# Mutating a nanobody against a dinitrogenase iron-molybdenum cofactor biosynthesis domain

A leucine at the start of a strand is the most distinctive residue of this site, a nonpolar side chain in a stretch rich in lysines. Nearby lies a helix that mixes charged and hydrophobic residues. Both belong to the target, a dinitrogenase iron-molybdenum cofactor biosynthesis domain-containing protein, and the binder is a nanobody (VHH). All structures and binding effects described here are predictions drawn from modelled interfaces, not measurements.

Target sequence: MKRIALSTFNNRISSRLDSADEIQILTLKDKLVKKTETIRIIPSSPLDKIQQILELNPDVLICGGLTQLCDSKLKNSKINVIPWVKGNTEEVLKEFIEGRLSETELTSEKIN

Starting nanobody: QVQLVESGGGSVQPGGSLRLSCVVSGYTFSIFQRGWFRQVPGKGLEWVSGILISGGIPYYADSVKGRFTISQDNAKNTVYLQMNSLKPEDTAMYYCAATLSPPFTTELLAYWGKGTQVTVSS

Folding the sequences together gives this model.
């Protein structure tokens, strides 16, 4: 099972992580979504918002733009951060499941 | 009782086409996603394709992309898998799956069909 967090505003990836008003967490097993959660971000400073995300402890965070300060704080965690993503949540989920959102998620050419 | 029933399997020569269907019945909750999986005897289950119900956005494993097309007819509660340019390695038991979203919970319920056999051989 893998917990995928999306930083969102109005069902789209928020253009800036520090402007997101909710985190949507999808729990996946074998390309099937097994659980969905929506967590409101308590209005606060950008670093306090990042701390809220760290406490959710997702496996992957898919987000929009990051400041250097937010990026540095996230890099001290175990979270796999995929930044600078745009689109609605379903389009982003499709791209993630197909393995197109990370340089480490390569297209397999060996199996048909 | 929720049931998924596949049909459209059969035998075909390499390069041929088949269309699988899966009808979902007996549900009282919204369908979140539908998908197709396949299994070769003695091997693990392989994901083939899926579709998110609300946006109708299809997605595919790399091994079938460009050859297979998933689609849905929500009025008939049916998902389809159009399989073109079939290869011997596509031979497998094909299973339909769906996840349903009950109200007042974060947990989705997964349901599976009994499968339909696809055989591609010369």
């Amino acid at each position: 099972m893998k917990r995928i967090a999306l930083s969102t505003f109005n069902n789209r990836i928020s253009s800036r992580l520090d402007s997101a008003d909710e985190i949507q967490i999808l729990t996946l097993k074998d390309k099937l979504v097994k659980k969905t959660e929506t967590i409101r971000i308590i209005p606060s400073s950008p670093l306090d918002k990042i701390q809220q995300i760290l406490e959710l402890n997702p496996d992957v965070l898919i987000c929009g733009g990051l400041t250097q300060l937010c990026d540095s704080k996230l890099k001290n965690s175990k979270i796999n951060v995929i930044p600078w993503v745009k689109g609605n949540t379903e389009e982003v989920l499709k791209e993630f499941i197909e393995g197109r959102l990370s340089e480490t998620e390569l297209t397999s050419e060996k199996i048909n | 009782q929720v049931q998924l029933v596949e049909s459209g399997g059969g035998s075909v020569q390499p390069g041929g086409s088949l269309r699988l269907s899966c009808v979902v019945s007996g549900y009282t909750f919204s369908i979140f996603q539908r998908g197709w999986f396949r299994q070769v005897p003695g091997k693990g289950l392989e994901w083939v394709s899926g579709i998110l119900i609300s946006g109708g956005i299809p997605y595919y494993a790399d091994s079938v992309k460009g050859r297979f097309t998933i689609s849905q007819d929500n009025a008939k509660n049916t998902v389809y898998l159009q399989m073109n340019s079939l290869k011997p390695e596509d031979t497998a038991m094909y299973y339909c799956a769906a996840t349903l979203s009950p109200p007042f919970t974060t947990e989705l319920l997964a349901y599976w069909g009994k499968g339909t056999q696809v055989t591609v051989s010369s």

Numbering is sequential along each chain and follows no antibody scheme. In the starting model, the leucine, target L32, is surrounded by binder Q33, F37, T99 and W112. The binder's CDR3 runs along target V33 to E37, while its CDR2 lies against the helix spanning target E90 to E98. Each round mutates the incumbent, the best design so far, and is judged against it.

## Round 1: L52->F

L52->F is predicted to be beneficial. In CDR2, both the leucine and the phenylalanine rest against E90 and L93 of the target helix. The partners are unchanged, so the gain may come from a larger nonpolar side chain filling the space more completely. It comes despite the loss of a hydrogen bond between binder S54 and target E90. The variant becomes the incumbent.

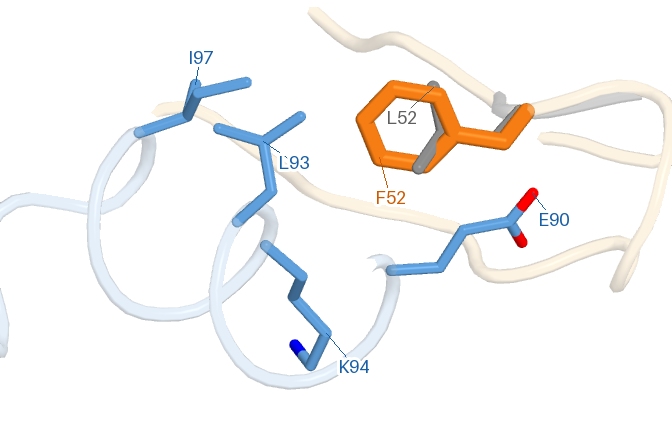
L52->F is shown near target E90, L93, K94 and I97, with the old side chain in gray, the new one in orange and target residues in blue. Each close-up shows one of several predicted models, with close polar atoms joined by dashes; only those that persist from model to model count as bonds in the text.

## Round 2: G55->S

The prediction for G55->S is also beneficial. Glycine at this CDR2 position bonds to target E90 through its backbone, whereas serine offers a hydroxyl, a good hydrogen-bond donor for a carboxylate. That exchange plausibly explains the gain, although other contacts shift too: binder F52 reaches target K94, and binder F32 leaves target T36. S55 is carried forward.

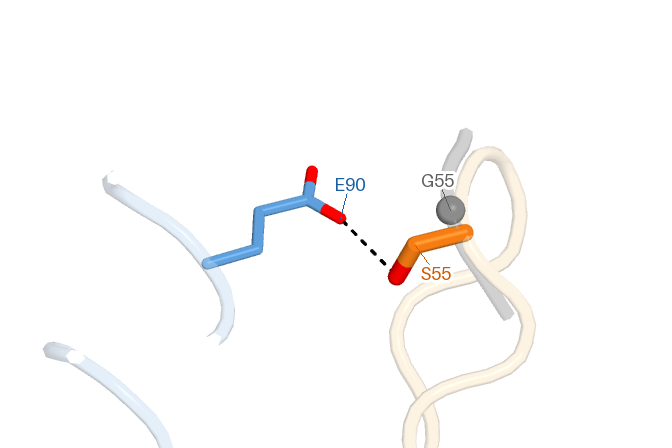
G55->S is shown beside target E90.

## Round 3: T106->S

T106->S is predicted to be neutral. The CDR3 threonine lies against target K35, T36 and E37 and forms a backbone-to-backbone hydrogen bond with T36. Serine, which lacks the methyl group, keeps that bond and the K35 contact but gives up the remaining packing. The main chain therefore seems to matter more here than the side chain. The incumbent retains T106.

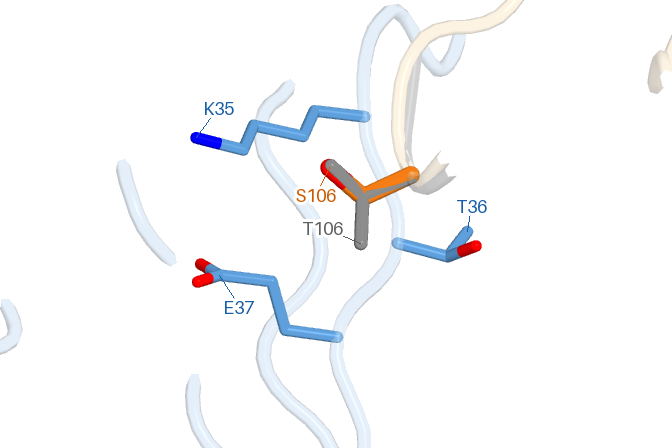
T106->S is shown with target K35, T36 and E37.

## Round 4: Q33->M

A strongly deleterious effect is predicted for Q33->M. In the incumbent, this CDR1 glutamine hydrogen-bonds to the backbone of target K31 and V33 while leaning on target L32. The variant yields no reliable binding pose, so its contacts cannot be described. Methionine is similar in length but has no amide, and the likely cost is the loss of those backbone bonds. Q33 stays.

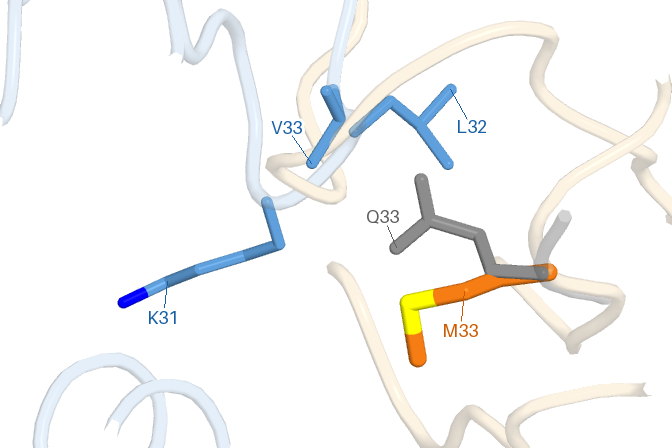
Q33->M is shown near target K31, L32 and V33, with the variant laid onto the earlier design's pose.

## Round 5: F52->Y + S55->T + T106->E

Together, F52->Y + S55->T + T106->E are predicted to be strongly deleterious. Binder Y52 still meets target E90 and L93 but no longer K94. Binder T55 keeps the hydrogen bond to E90 and adds packing against it, and binder S54 regains its own bond to that glutamate.

In CDR3, E106 preserves the threonine's contacts but brings a negative charge close to target E37, and binder L108 loses touch with target K35. This round alone cannot assign the penalty to any one mutation, and none is kept.

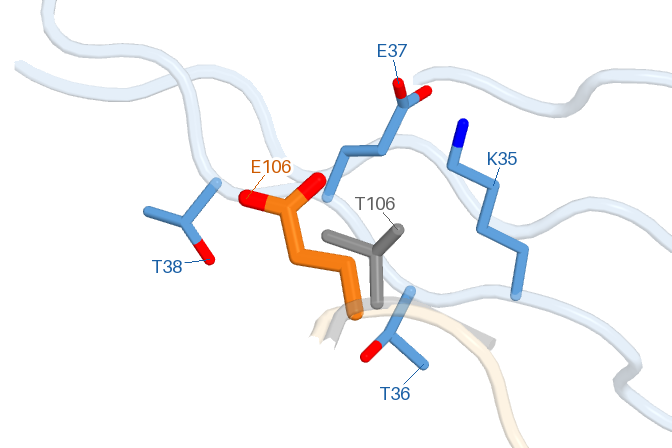
T106->E is shown with target K35, T36, E37 and T38.

## Round 6: F52->Y

On its own, F52->Y is predicted to be strongly deleterious, enough that it could account for the previous result. The tyrosine again contacts target E90 and L93 without K94. Elsewhere, binder Q33 loses its bond to the target K31 backbone and binder L108 leaves target K35, while binder F32 returns to target T36.

The only chemical difference is a hydroxyl. It may be too bulky or too polar for the space against the helix, displacing the nanobody enough to disturb distant contacts. The incumbent keeps F52.

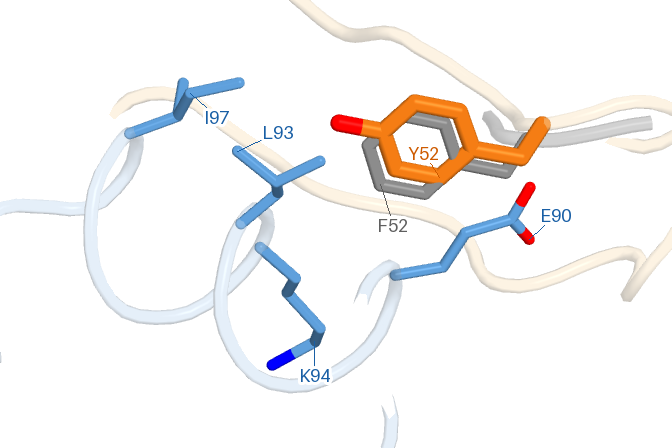
F52->Y is shown near target E90, L93, K94 and I97.

## Round 7: T106->D

For T106->D, the predicted effect is neutral. Aspartate maintains the packing against target K35, T36 and E37 and the main-chain bond to T36. Its charge sits near target E37, and binder F52 loses contact with target K94, yet neither change carries an evident cost. The neighboring target K35 may offset some of the repulsion. The incumbent is unchanged.

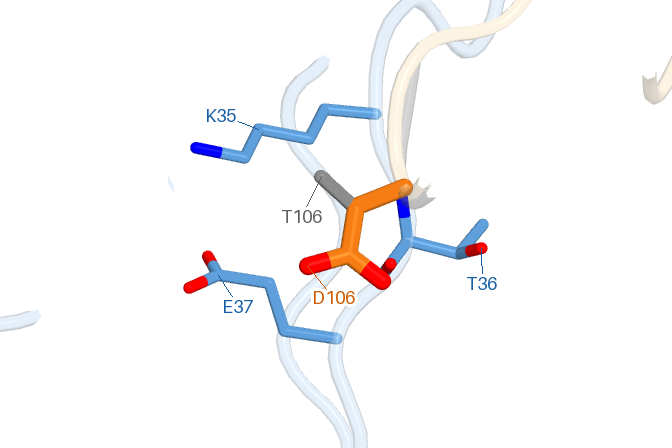
T106->D is shown with target K35, T36 and E37.

## Round 8: P58->T + T106->S + A110->E

The combination P58->T + T106->S + A110->E is predicted to be beneficial. In CDR2, T58 makes the same backbone hydrogen bond to target K94 as the proline it replaces. Binder S106 keeps target K35 and the main-chain bond to T36, as in round 3, and binder F52 loses its K94 contact.

The clearest gain in contacts is in CDR3, where A110 only grazes target K34 but E110 forms a salt bridge with it and also lies against target L32. This is a plausible source of the improvement, given that T106->S alone is neutral, but an effect of replacing the proline cannot be excluded. All three mutations enter the incumbent.

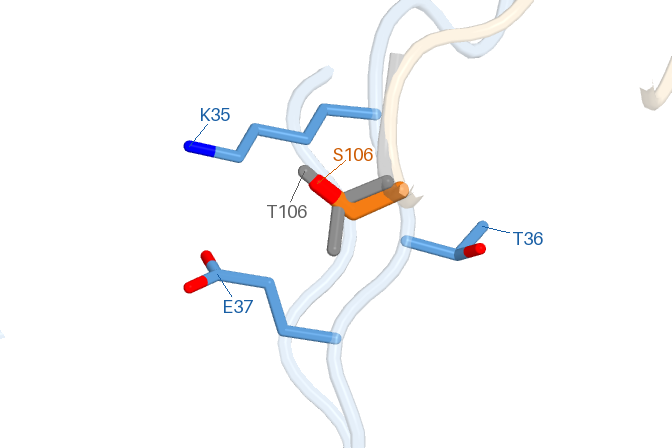
T106->S, one of this round's mutations, is shown with target K35, T36 and E37.

## Round 9: A97->M + S106->K + E107->M

A97->M + S106->K + E107->M is predicted to be deleterious. In CDR3, M97 packs against target L32, which the alanine scarcely reaches, and K106 gains a salt bridge with target E37. Binder M107 stays against target K35 but cannot form the glutamate's salt bridge.

Binder Q33 and T99 both lose contact with target L32, and Q33 also loses its bond to the target K31 backbone. M97 may crowd the residues already around the leucine, or the missing K35 salt bridge may be responsible; the round does not separate these explanations. The set is discarded.

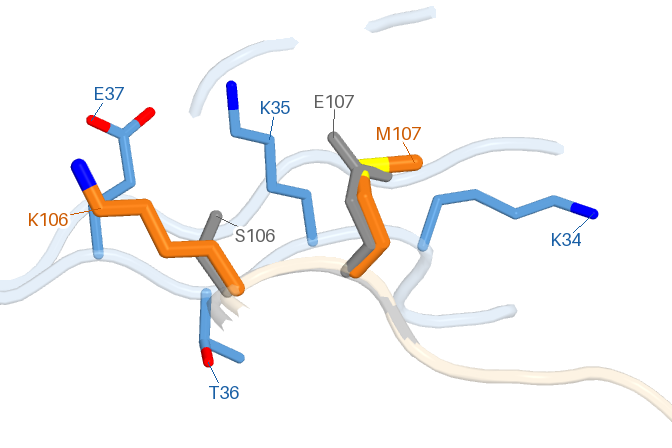
S106->K + E107->M is shown with target K34, K35, T36 and E37.

## Round 10: F32->K

F32->K is predicted to be neutral. The CDR1 lysine preserves the phenylalanine's contact with target V33 and adds a salt bridge to target E90. The new ion pair may only repay the cost of desolvating its charges and giving up an aromatic ring. Binder F32 remains in the incumbent.

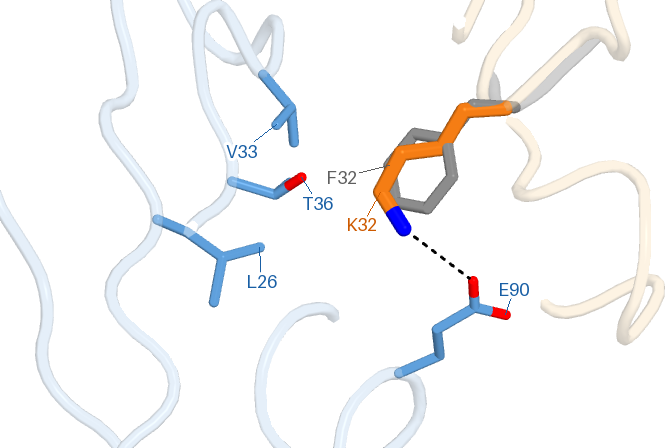
F32->K is shown near target L26, V33, T36 and E90.

## Round 11: F52->R

The predicted effect of F52->R is strongly deleterious. Phenylalanine sits against target E90 and L93, and with arginine no dependable pose emerges. Although E90 could in principle pair with a positive charge, a long, charged side chain probably fits poorly against L93. Together with the leucine and tyrosine results, this suggests a space that suits a large, wholly nonpolar group. F52 is retained.

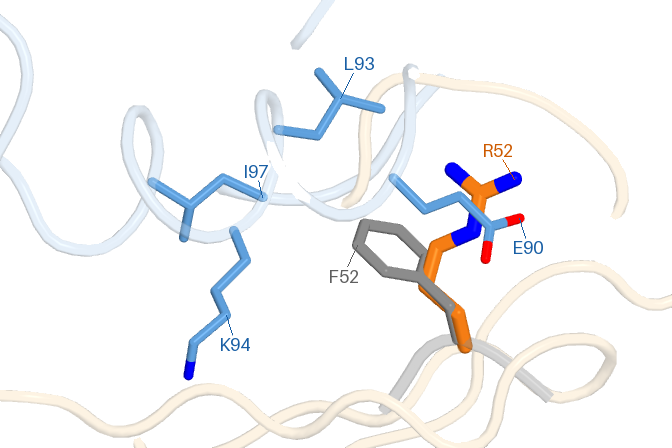
F52->R is shown near target E90, L93, K94 and I97, with the variant laid onto the earlier design's pose.

## Round 12: Q33->I + T99->K + E107->K

Q33->I + T99->K + E107->K is likewise predicted to be strongly deleterious. The complex cannot be modelled with confidence, so only the incumbent's contacts guide the interpretation. Isoleucine removes the amide that bonds to the target backbone at K31 and V33. Binder K99 puts a charge where threonine meets target L32, and binder K107 replaces the salt-bridge partner of target K35 with a like charge.

Round 4 suggests that losing Q33 could be sufficient, but any of the three may contribute. The incumbent stands.

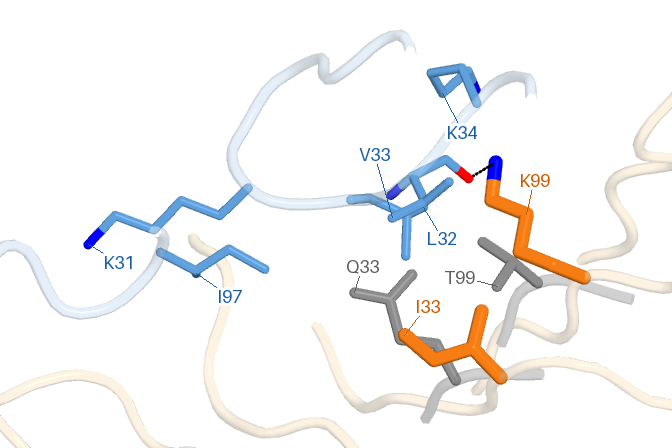
T99->K and Q33->I are shown near target K31, L32, V33, K34 and I97.

## Round 13: L108->D

L108->D is predicted to be strongly deleterious. This CDR3 leucine lies along target V33, K34, K35 and T36 and pairs its backbone with that of K34. Aspartate touches only K34 and loses the main-chain bond, and binder S106 comes away from target K35. Despite the nearby lysines, a short, charged side chain appears unable to replace the nonpolar packing that holds the loop against the strand. L108 is kept.

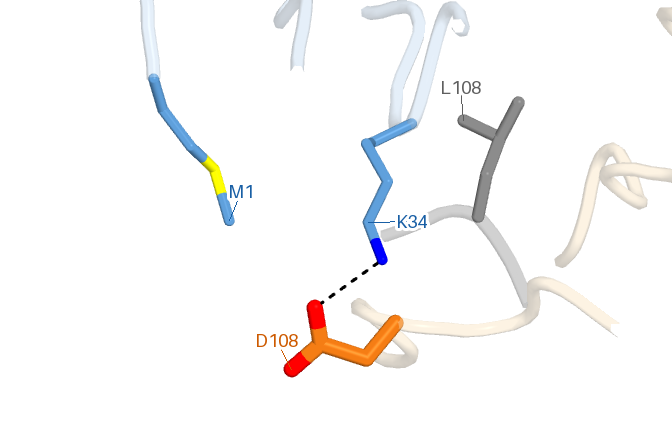
L108->D is shown with target M1 and K34, with the old binder laid onto the new pose.

## Round 14: Y59->F

Removing a hydroxyl with Y59->F is predicted to be neutral. Either ring at this CDR2 position rests on target K94, I97 and E98. The aromatic surface appears to do the work, with the hydroxyl making little difference, in contrast to binder position 52. The incumbent keeps Y59.

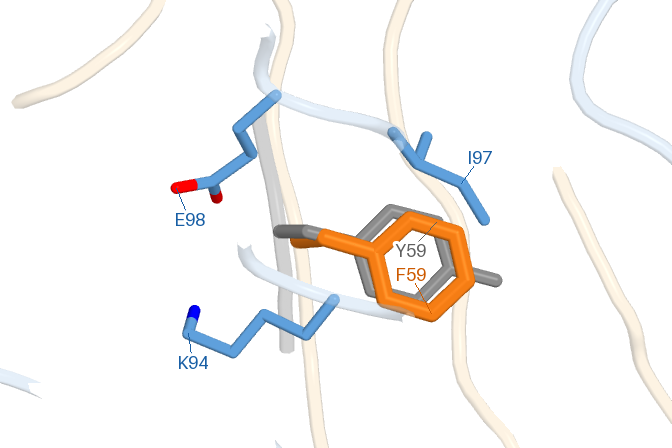
Y59->F is shown with target K94, I97 and E98.

## Round 15: E110->D

The prediction for E110->D is neutral. The shorter aspartate still forms the salt bridge with target K34 but no longer reaches target L32. That packing thus seems dispensable, and any contribution from this position more likely comes from its charge. E110 stays.

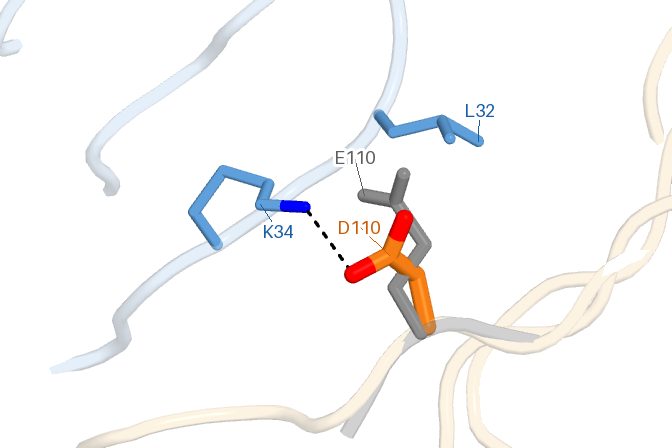
E110->D is shown with target L32 and K34.

## Round 16: I57->V

I57->V is predicted to be neutral. Like isoleucine, valine at this CDR2 position contacts target E90, E91 and K94. The smaller branched side chain apparently covers this part of the helix just as well. The incumbent retains I57.

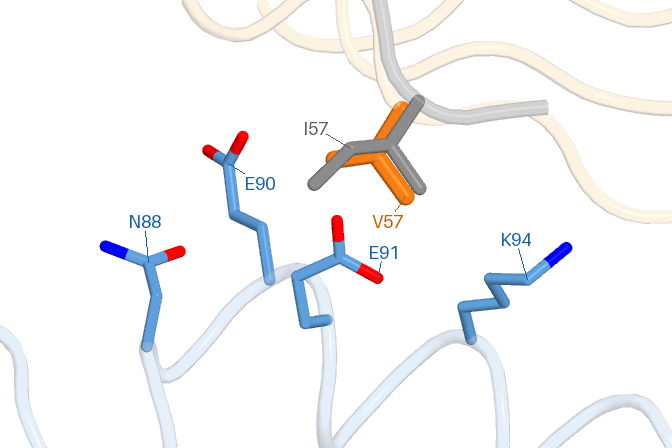
I57->V is shown near target N88, E90, E91 and K94.

## The best design

The overall best is the round 8 design, which differs from the start by L52->F + G55->S + P58->T + T106->S + A110->E. The accumulated mutations are predicted to be strongly beneficial, and the interface is modelled with confidence.

Final nanobody: QVQLVESGGGSVQPGGSLRLSCVVSGYTFSIFQRGWFRQVPGKGLEWVSGIFISSGITYYADSVKGRFTISQDNAKNTVYLQMNSLKPEDTAMYYCAATLSPPFTSELLEYWGKGTQVTVSS

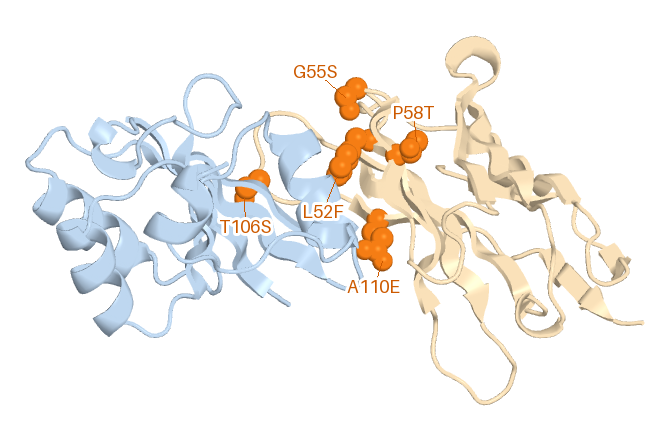
The final complex is shown with the target in pale blue, the binder in pale orange and the side chains that differ from the start as orange spheres.

## What this target wants from a binder

Along the target strand, the predictions favor glutamine at binder position 33 to bond with the backbone, and leucine at 108 to pack along V33 to T36. Acidic residues at binder 107 and 110 complement target K35 and K34, although neither salt bridge is tested in isolation. Target L32 is enclosed by binder Q33, F37, T99 and W112, and the variants that add bulk nearby fare worse, though always alongside other mutations.

On the target helix, the predictions favor phenylalanine at binder 52 against L93 and serine at 55 to hydrogen-bond with E90. Either aromatic residue tried serves at binder 59, and either isoleucine or valine at 57. Binder 106 accepts threonine, serine or aspartate, each preserving the backbone bond to target T36.

The changes to avoid, by these predictions, are a nonpolar replacement for binder Q33, a hydroxyl-bearing ring or positive charge at 52, and an acid at 108. An added salt bridge does not guarantee a predicted gain, even on this highly charged surface, and appears to matter less than preserving the nonpolar packing and the hydrogen bonds to the target backbone.